# Mutations in a minibinder directed at the FliG C-terminal domain-containing protein

The target is the flagellar motor switch protein FliG C-terminal domain-containing protein from unclassified Nitrospirota.

Target sequence: MEEDRILIRKQTILQKIQKLSVSEKIHLALRGGKEIRSILLRDPNKEVVLTVLENPKMTETEIELISKSRSTPDEALRKITKKREWMRNYNVILGLVTNTKTPPGISVALVNELKTRDLAILEKNKNVIEGVRATAKKILRARKAH

Starting binder sequence: MSEEEFAEMFSDPVFVKLFEDVGGELLPGIDPEEFVKLLEAFGNPEALAEFSPEEVELIESKAAETYEDLFGD

Co-folded model of the target and the binder:
């Protein structure tokens, strides 16, 4: 009963958020809490999604999840790569490399930053782009030769 | 909640818009038009005095809940 009331309240708020203008959604993206950020990251308007990434409340865990998600626009993945504090997180780098939505030039360039163990997994992963698999194979062979 | 904290919530136009939309649906027994009049009365002690303390407390409680839903982590 209490759980049902909480769910209904949140579903009502979600319905109202979907009817906001783009400028109102951008305002909410910059200030919104965790649940609102999650909702707005799925907005069809890319400017809203990119604005969520500017929210100072964004956590490393959220960025890790975004980097792995195929629902994330490629522009948002590119924006993540421009933030040095996020790129210090190995799990973000690994997520970006494995995500087929990541721009190929970026994902290929990041492969060399991966640990040998992850390169071995990546080499055989049919769900990553060909350039990433080929680069992982090349680097893995070079590291084992030395 | 302090008067300053409450006033700051209602200074955010997106919060106000969403709270007006949600409040009428989630506050049984309050007519939507009366709900809007009550929100407009906040910040005006003479206008607010025309509403019962129970109505004011209910709105304040729901405003705090809505604010937490939108901006809380």
């Amino acid at each position: 009963m209490e759980e049902d009331r909480i769910l209904i309240r949140k579903q009502t708020i979600l319905q109202k958020i979907q009817k906001l203008s783009v400028s109102e959604k951008i305002h909410l993206a910059l200030r919104g809490g965790k649940e609102i950020r999650s909702i707005l990251l799925r907005d069809p308007n890319k400017e809203v999604v990119l604005t969520v990434l500017e929210n100072p409340k964004m956590t490393e865990t959220e960025i890790e999840l975004i980097s792995k998600s195929r629902s994330t626009p490629d522009e948002a993945l590119r924006k993540i790569t421009k933030k040095r504090e996020w790129m210090r997180n190995y799990n973000v780098i690994l997520g970006l490399v494995t995500n087929t939505k990541t721009p190929p030039g970026i994902s290929v360039a990041l492969v060399n930053e991966l640990k040998t163990r992850d390169l071995a997994i990546l080499e055989k992963n049919k769900n990553v782009i060909e350039g990433v698999r080929a680069t992982a194979k090349k680097i893995l062979r070079a590291r084992k030769a030395h | 909640m302090s008067e300053e904290e409450f006033a700051e919530m209602f200074s955010d136009p997106v919060f106000v818009k969403l709270f007006e939309d949600v409040g009428g649906e989630l506050l049984p027994g309050i007519d939507p038009e009366e709900f809007v009049k009550l929100l407009e009365a906040f910040g005006n002690p003479e206008a607010l005095a025309e509403f019962s303390p129970e109505e004011v407390e209910l709105i304040e409680s729901k405003a705090a809940e809505t604010y937490e839903d939108l901006f809380g982590d």

All structures and binding effects are computed rather than measured, and they may be mistaken.

## 1. V22W

Under the V22W mutation, interaction with the target is predicted to be essentially unaffected. In binder helix 2, V22 rests against target T12, whereas the larger tryptophan lies against target K16. Binder D21 loses its contact with K16, and binder D69 its close fit against target R9. The ring appears to trade contacts without a net gain, and V22 is kept.

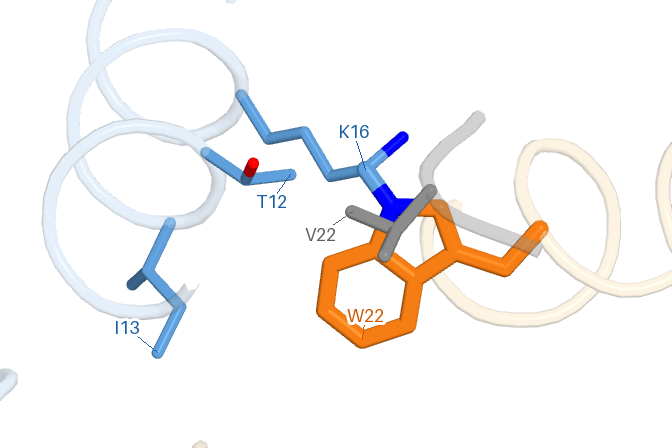
V22W beside target T12, I13 and K16, with the old side chain gray, the new one orange and target residues blue. Only one of the repeated predictions is pictured each time, with dashes for its possible hydrogen bonds; a bond that most other predictions lack is treated as absent in the text.

## 2. E65H

The binder is modified through E65H, and its predicted affinity holds steady. E65, in helix 5, only grazes target R9, and histidine makes no lasting contact. Binder V14 gains a contact with target L28, while binder D69 fits less closely against R9. The glutamate seems to contribute little in this design, and the mutation is not adopted.

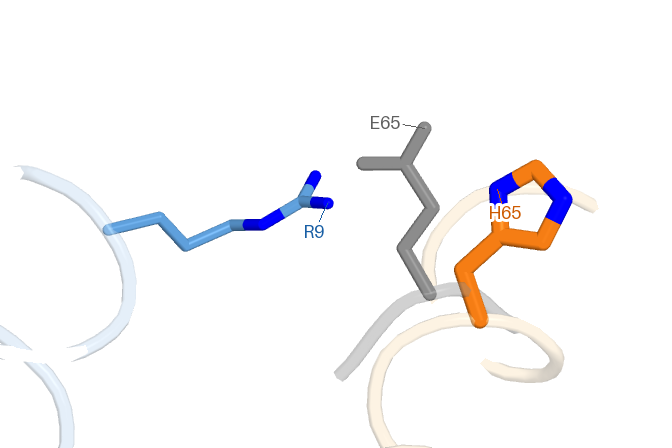
E65H and target R9.

## 3. D12Y and V14Q

The D12Y/V14Q mutant is predicted to bind far more weakly than the best design so far. Binder loop residue D12 hydrogen-bonds to target H27 and forms a salt bridge with R31, while V14 in helix 2 lies against target E24 and H27. The mutant cannot be placed reliably on the target. Losing the charge, adding a bulky ring or making position 14 polar could each contribute. Neither mutation is kept.

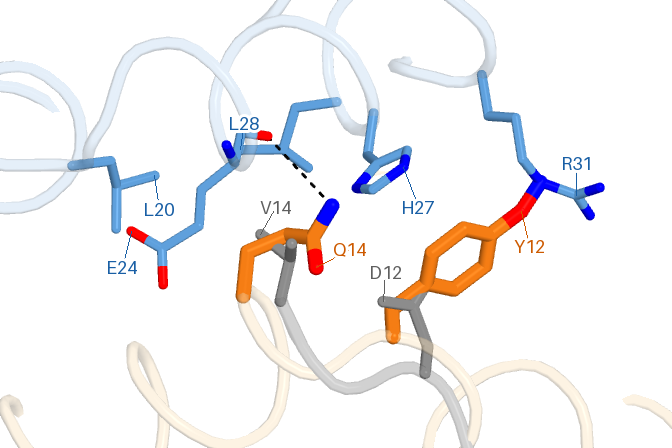
D12Y and V14Q with target L20, E24, H27, L28 and R31.

## 4. E25A

The E25A mutant shows essentially unchanged predicted binding. E25, in binder helix 2, forms a salt bridge with target K16, which alanine cannot replace. Binder D69 also loses its close fit against target R9. The bridge appears dispensable, perhaps because exposed charges are already well stabilized by water. With no gain, E25 stays.

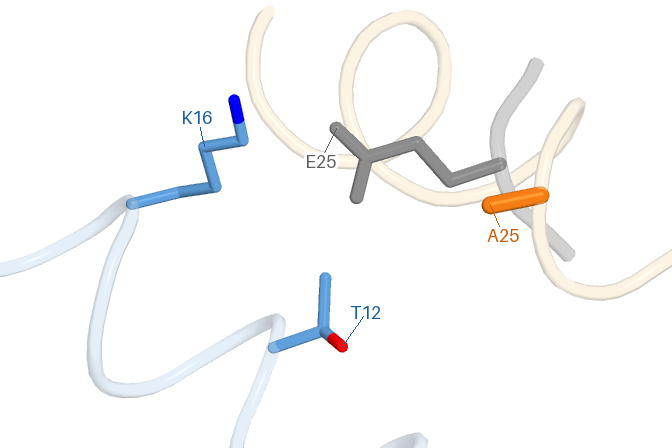
E25A with target T12 and K16.

## 5. F71E and D73K

Modelled engagement of the target by the F71E/D73K mutant wanes sharply. F71, at the end of binder helix 5, lies against target L28 and R31 and hydrogen-bonds through its backbone to K57. The terminal D73 bonds to the backbone of target K34 and pairs with R37. No dependable bound arrangement emerges for the mutant. Burying a charge in place of the ring and bringing lysine near R37 are both plausible penalties, but they cannot be separated. Both mutations are discarded.

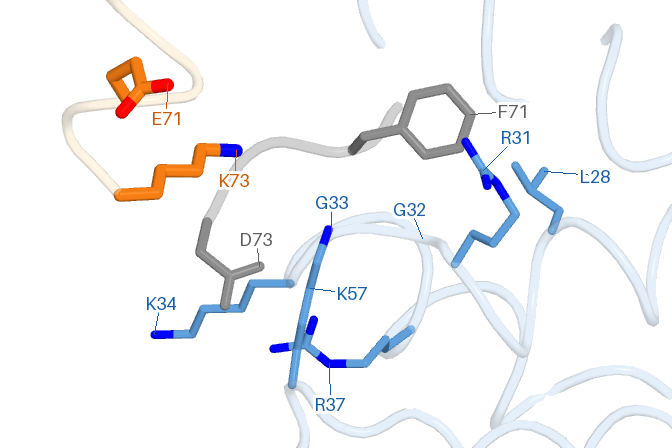
F71E and D73K laid onto the earlier design's pose, with target L28, R31, K34, R37 and K57.

## 6. K17E

For the K17E mutant, predicted affinity falls relative to the best design so far. K17, in binder helix 2, contacts target L20 and E24 and forms a salt bridge with the latter. Glutamate instead puts a negative charge next to E24. Turning attraction into repulsion probably explains the loss, and K17 is retained.

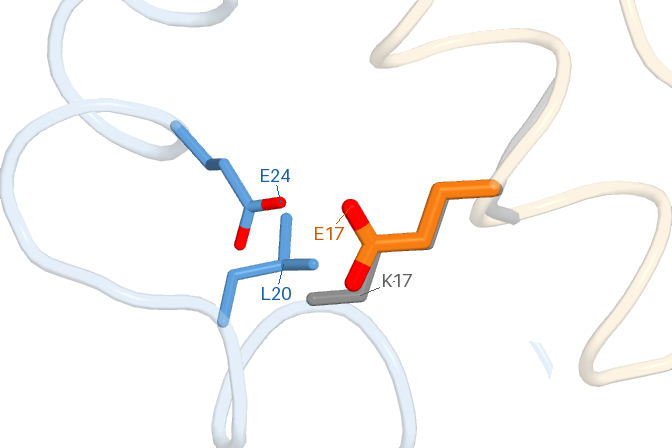
K17E with target L20 and E24.

## 7. G23A and A49S

Under G23A and A49S together, the computed interaction is about as favorable as before. Position 23 lies in binder helix 2 and position 49 in helix 4, and neither holds a contact with the target before or after mutation. These small changes seem to be tolerated, but they are not carried forward.

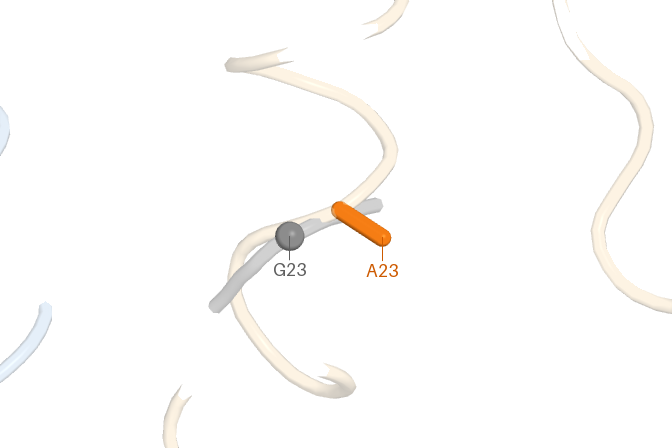
G23A, with no target residue near enough to be drawn.

## 8. L70A and D73R

With L70A and D73R, the binder's expected affinity falls steeply. L70, in helix 5, rests against target I36 and shares a backbone hydrogen bond with G33. The mutant's position on the target is uncertain. Alanine removes most of a hydrophobic side chain, while arginine puts a positive charge where D73 pairs with target R37. Either could be responsible, and neither is kept.

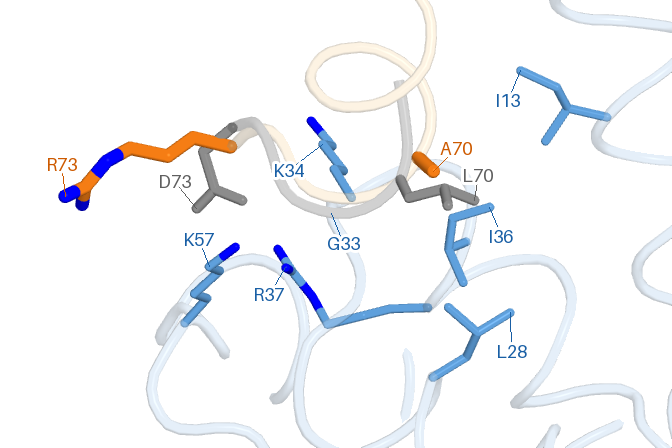
L70A and D73R with target I13, L28, G33, K34, I36 and R37.

## 9. L70K

The L70K mutant is predicted to bind much more weakly than the best design so far. It too lacks a trustworthy bound structure, and here the effect belongs to position 70 alone. Lysine is long enough to replace leucine, but its charge is probably costly to bury beside target I36. The site appears to need a nonpolar side chain, and the mutation is rejected.

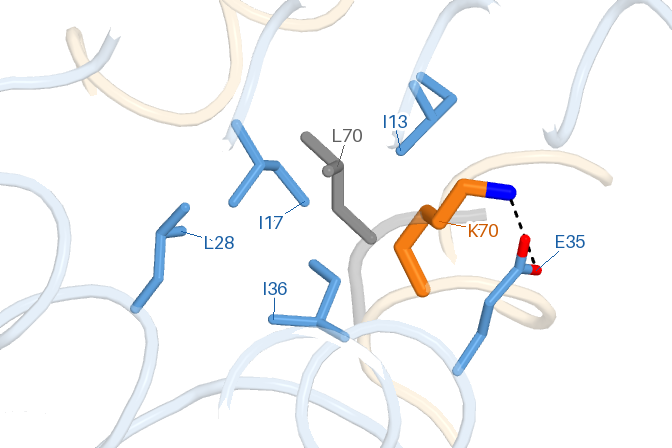
L70K with target I13, I17, L28, E35 and I36.

## 10. K62I

The K62I mutant shows improved binding in the prediction. K62, in binder helix 5, has no persistent target contact, and isoleucine only brushes target R5. More changes elsewhere: binder V22 gains contact with target R9, E25 with T12 and L26 with R5, although binder L18 leaves target L20. Removing a positive charge near R5 may help this part of the binder settle against the target. The mutant becomes the best design so far.

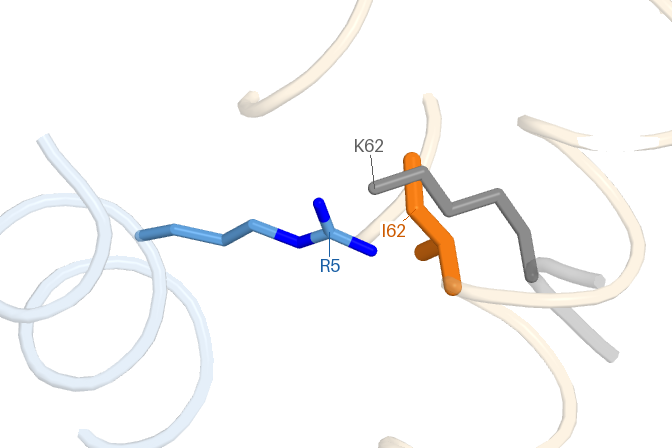
K62I and target R5.

## 11. D12N and L58K

Predicted engagement of the target by the D12N/L58K mutant weakens. Asparagine keeps the hydrogen bond to target H27 but loses the salt bridge with R31. In binder helix 5, L58 lightly touches target R5, and lysine does not. Binder D69 loses contacts with target R9 and K10, binder L70 leaves target I13, and binder E65 approaches the like-charged target E2. Both mutations make the binder less negative near target arginines, which may explain the decline, though their shares are unknown. Neither is kept.

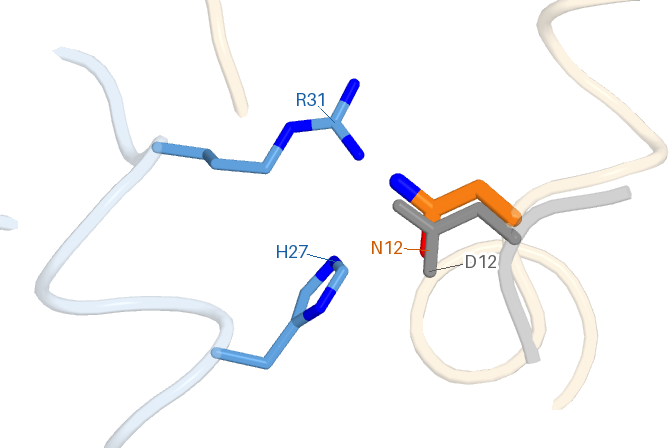
D12N with target H27 and R31.

## 12. L70I

For the L70I mutant, computed affinity rises above that of the best design so far. Isoleucine preserves leucine's contacts with target I13 and I36 and the backbone hydrogen bond to G33. Elsewhere, binder L18 gains target L28 and binder D21 forms a salt bridge with K16, while binder K17 leaves target L20. Isoleucine branches closer to the backbone, which may fit this hydrophobic site better and slightly reseat helix 2. L70I is carried forward alongside K62I.

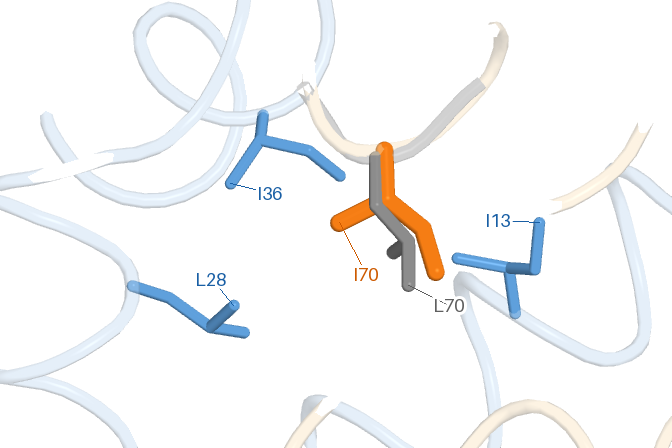
L70I with target I13, L28 and I36.

## 13. D12T and F71Y

Under D12T and F71Y, interaction with the target is predicted to remain about the same. Threonine makes only a glancing contact with target H27 and loses the R31 salt bridge. Tyrosine gives up target L28, keeps the R31 contact and the backbone bond to K57, and adds a hydrogen bond to H27. Binder V22 also gains target I13. The new bond may offset the losses, and D12 is evidently replaceable in this combination. The pair is not adopted.

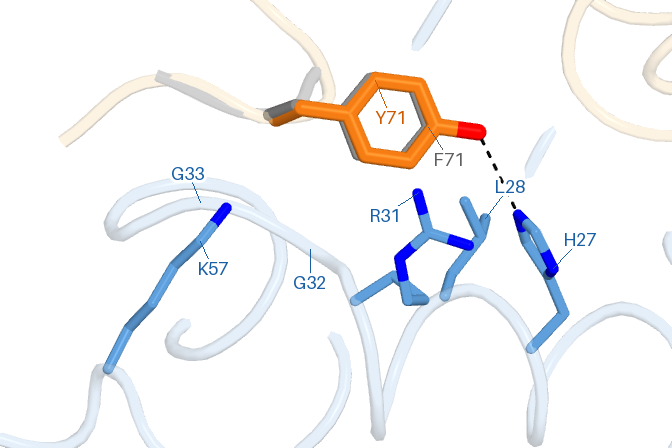
F71Y with target H27, L28, R31 and K57.

## 14. L38I and S61E

The binder is altered through L38I and S61E, and its predicted affinity rises. Position 38, in helix 3, stays clear of the target with either residue. In helix 5, S61 has no stable target contact, whereas glutamate forms a salt bridge with target R5. Binder E25 loses its contact with target T12. The new bridge is a plausible source of the gain, but an indirect effect of L38I cannot be excluded. Both mutations join the best design so far.

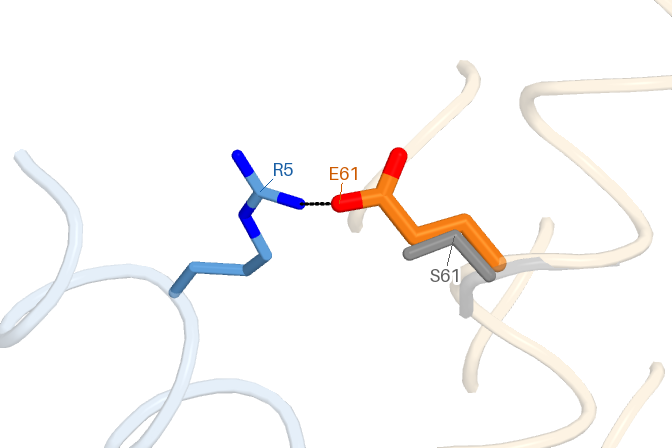
S61E and target R5.

## 15. E34R and I70L

The E34R/I70L mutant is expected to bind far more weakly than the best design so far. Binder position 34, in helix 3, makes no regular target contact with either residue, and L70 keeps the same partners as I70. Binder L18 loses target L28, binder E25 loses target I8, and binder K17 regains target L20, partly undoing the shifts seen with L70I. The reversion probably contributes, as may added positive charge on a binder facing a basic surface. The contacts alone do not explain so large a drop. Both mutations are dropped.

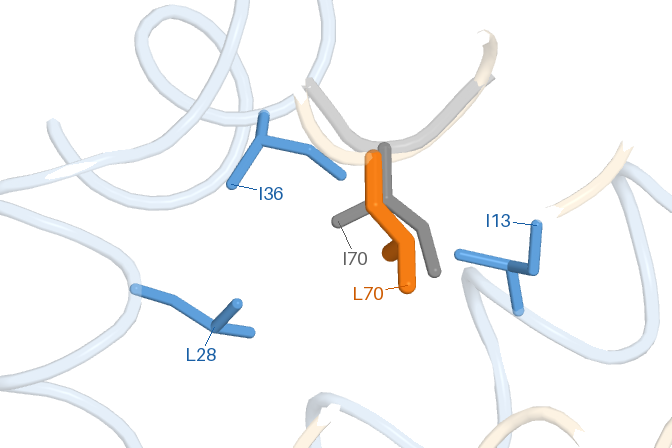
I70L with target I13, L28 and I36.

## 16. L48P

The L48P mutant shows reduced predicted binding. Position 48 lies in binder helix 4, and neither residue engages the target, so the contacts offer no explanation. Proline lacks a backbone amide hydrogen and restricts the chain, and may therefore disturb the fold that supports the interface. L48 is retained.

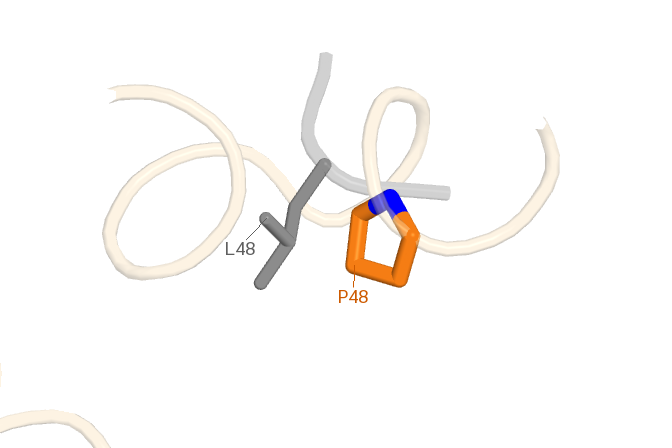
L48P, with no target residue close enough to be shown.

## Final design

The best design overall is mutant 14, which carries L38I, S61E, K62I and L70I. It is predicted to bind far better than the starting binder, with a confidently modelled interface.

Final binder sequence: MSEEEFAEMFSDPVFVKLFEDVGGELLPGIDPEEFVKILEAFGNPEALAEFSPEEVELIEEIAAETYEDIFGD

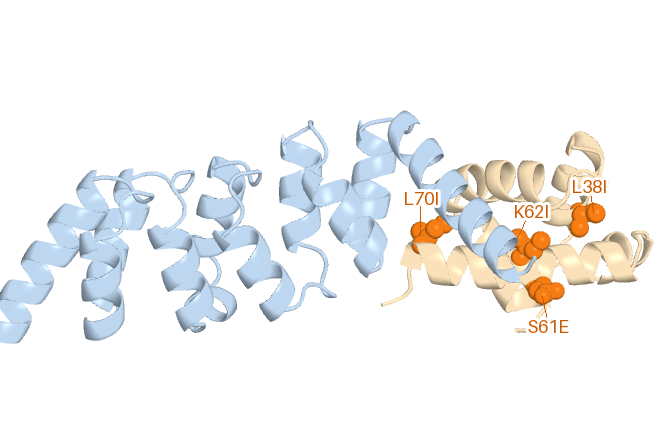
The final complex, with the target pale blue, the binder pale orange and side chains that differ from the start as orange spheres.

## What the predictions favor

The predictions favor hydrophobic contacts from binder helices 2 and 5, flanked by matched charges. Position 70 needs a nonpolar side chain against target I13 and I36, with isoleucine preferred to leucine and lysine strongly disfavored. An aromatic ring at 71 suits target R31, although this position is never varied alone. In helix 2, V14 and L18 meet target L28, while V22 and L26 cover the stretch from target R5 to T12.

The target's basic residues are mostly met by acids: binder E61 pairs with R5, E65 and D69 with R9, D69 with K10, D21 with K16, D12 with R31 and D73 with R37. Target E24 instead favors a positive partner, binder K17. Not every salt bridge matters equally, since E25A is neutral and D12T is tolerated alongside F71Y. At position 62, isoleucine is favored over lysine.

The predictions argue against a charge at 70, an acid at 17 and proline at 48. Positive residues at 34, 58 and 73, glutamate at 71, and D12Y with V14Q also warrant caution, though each appears only in a double mutant.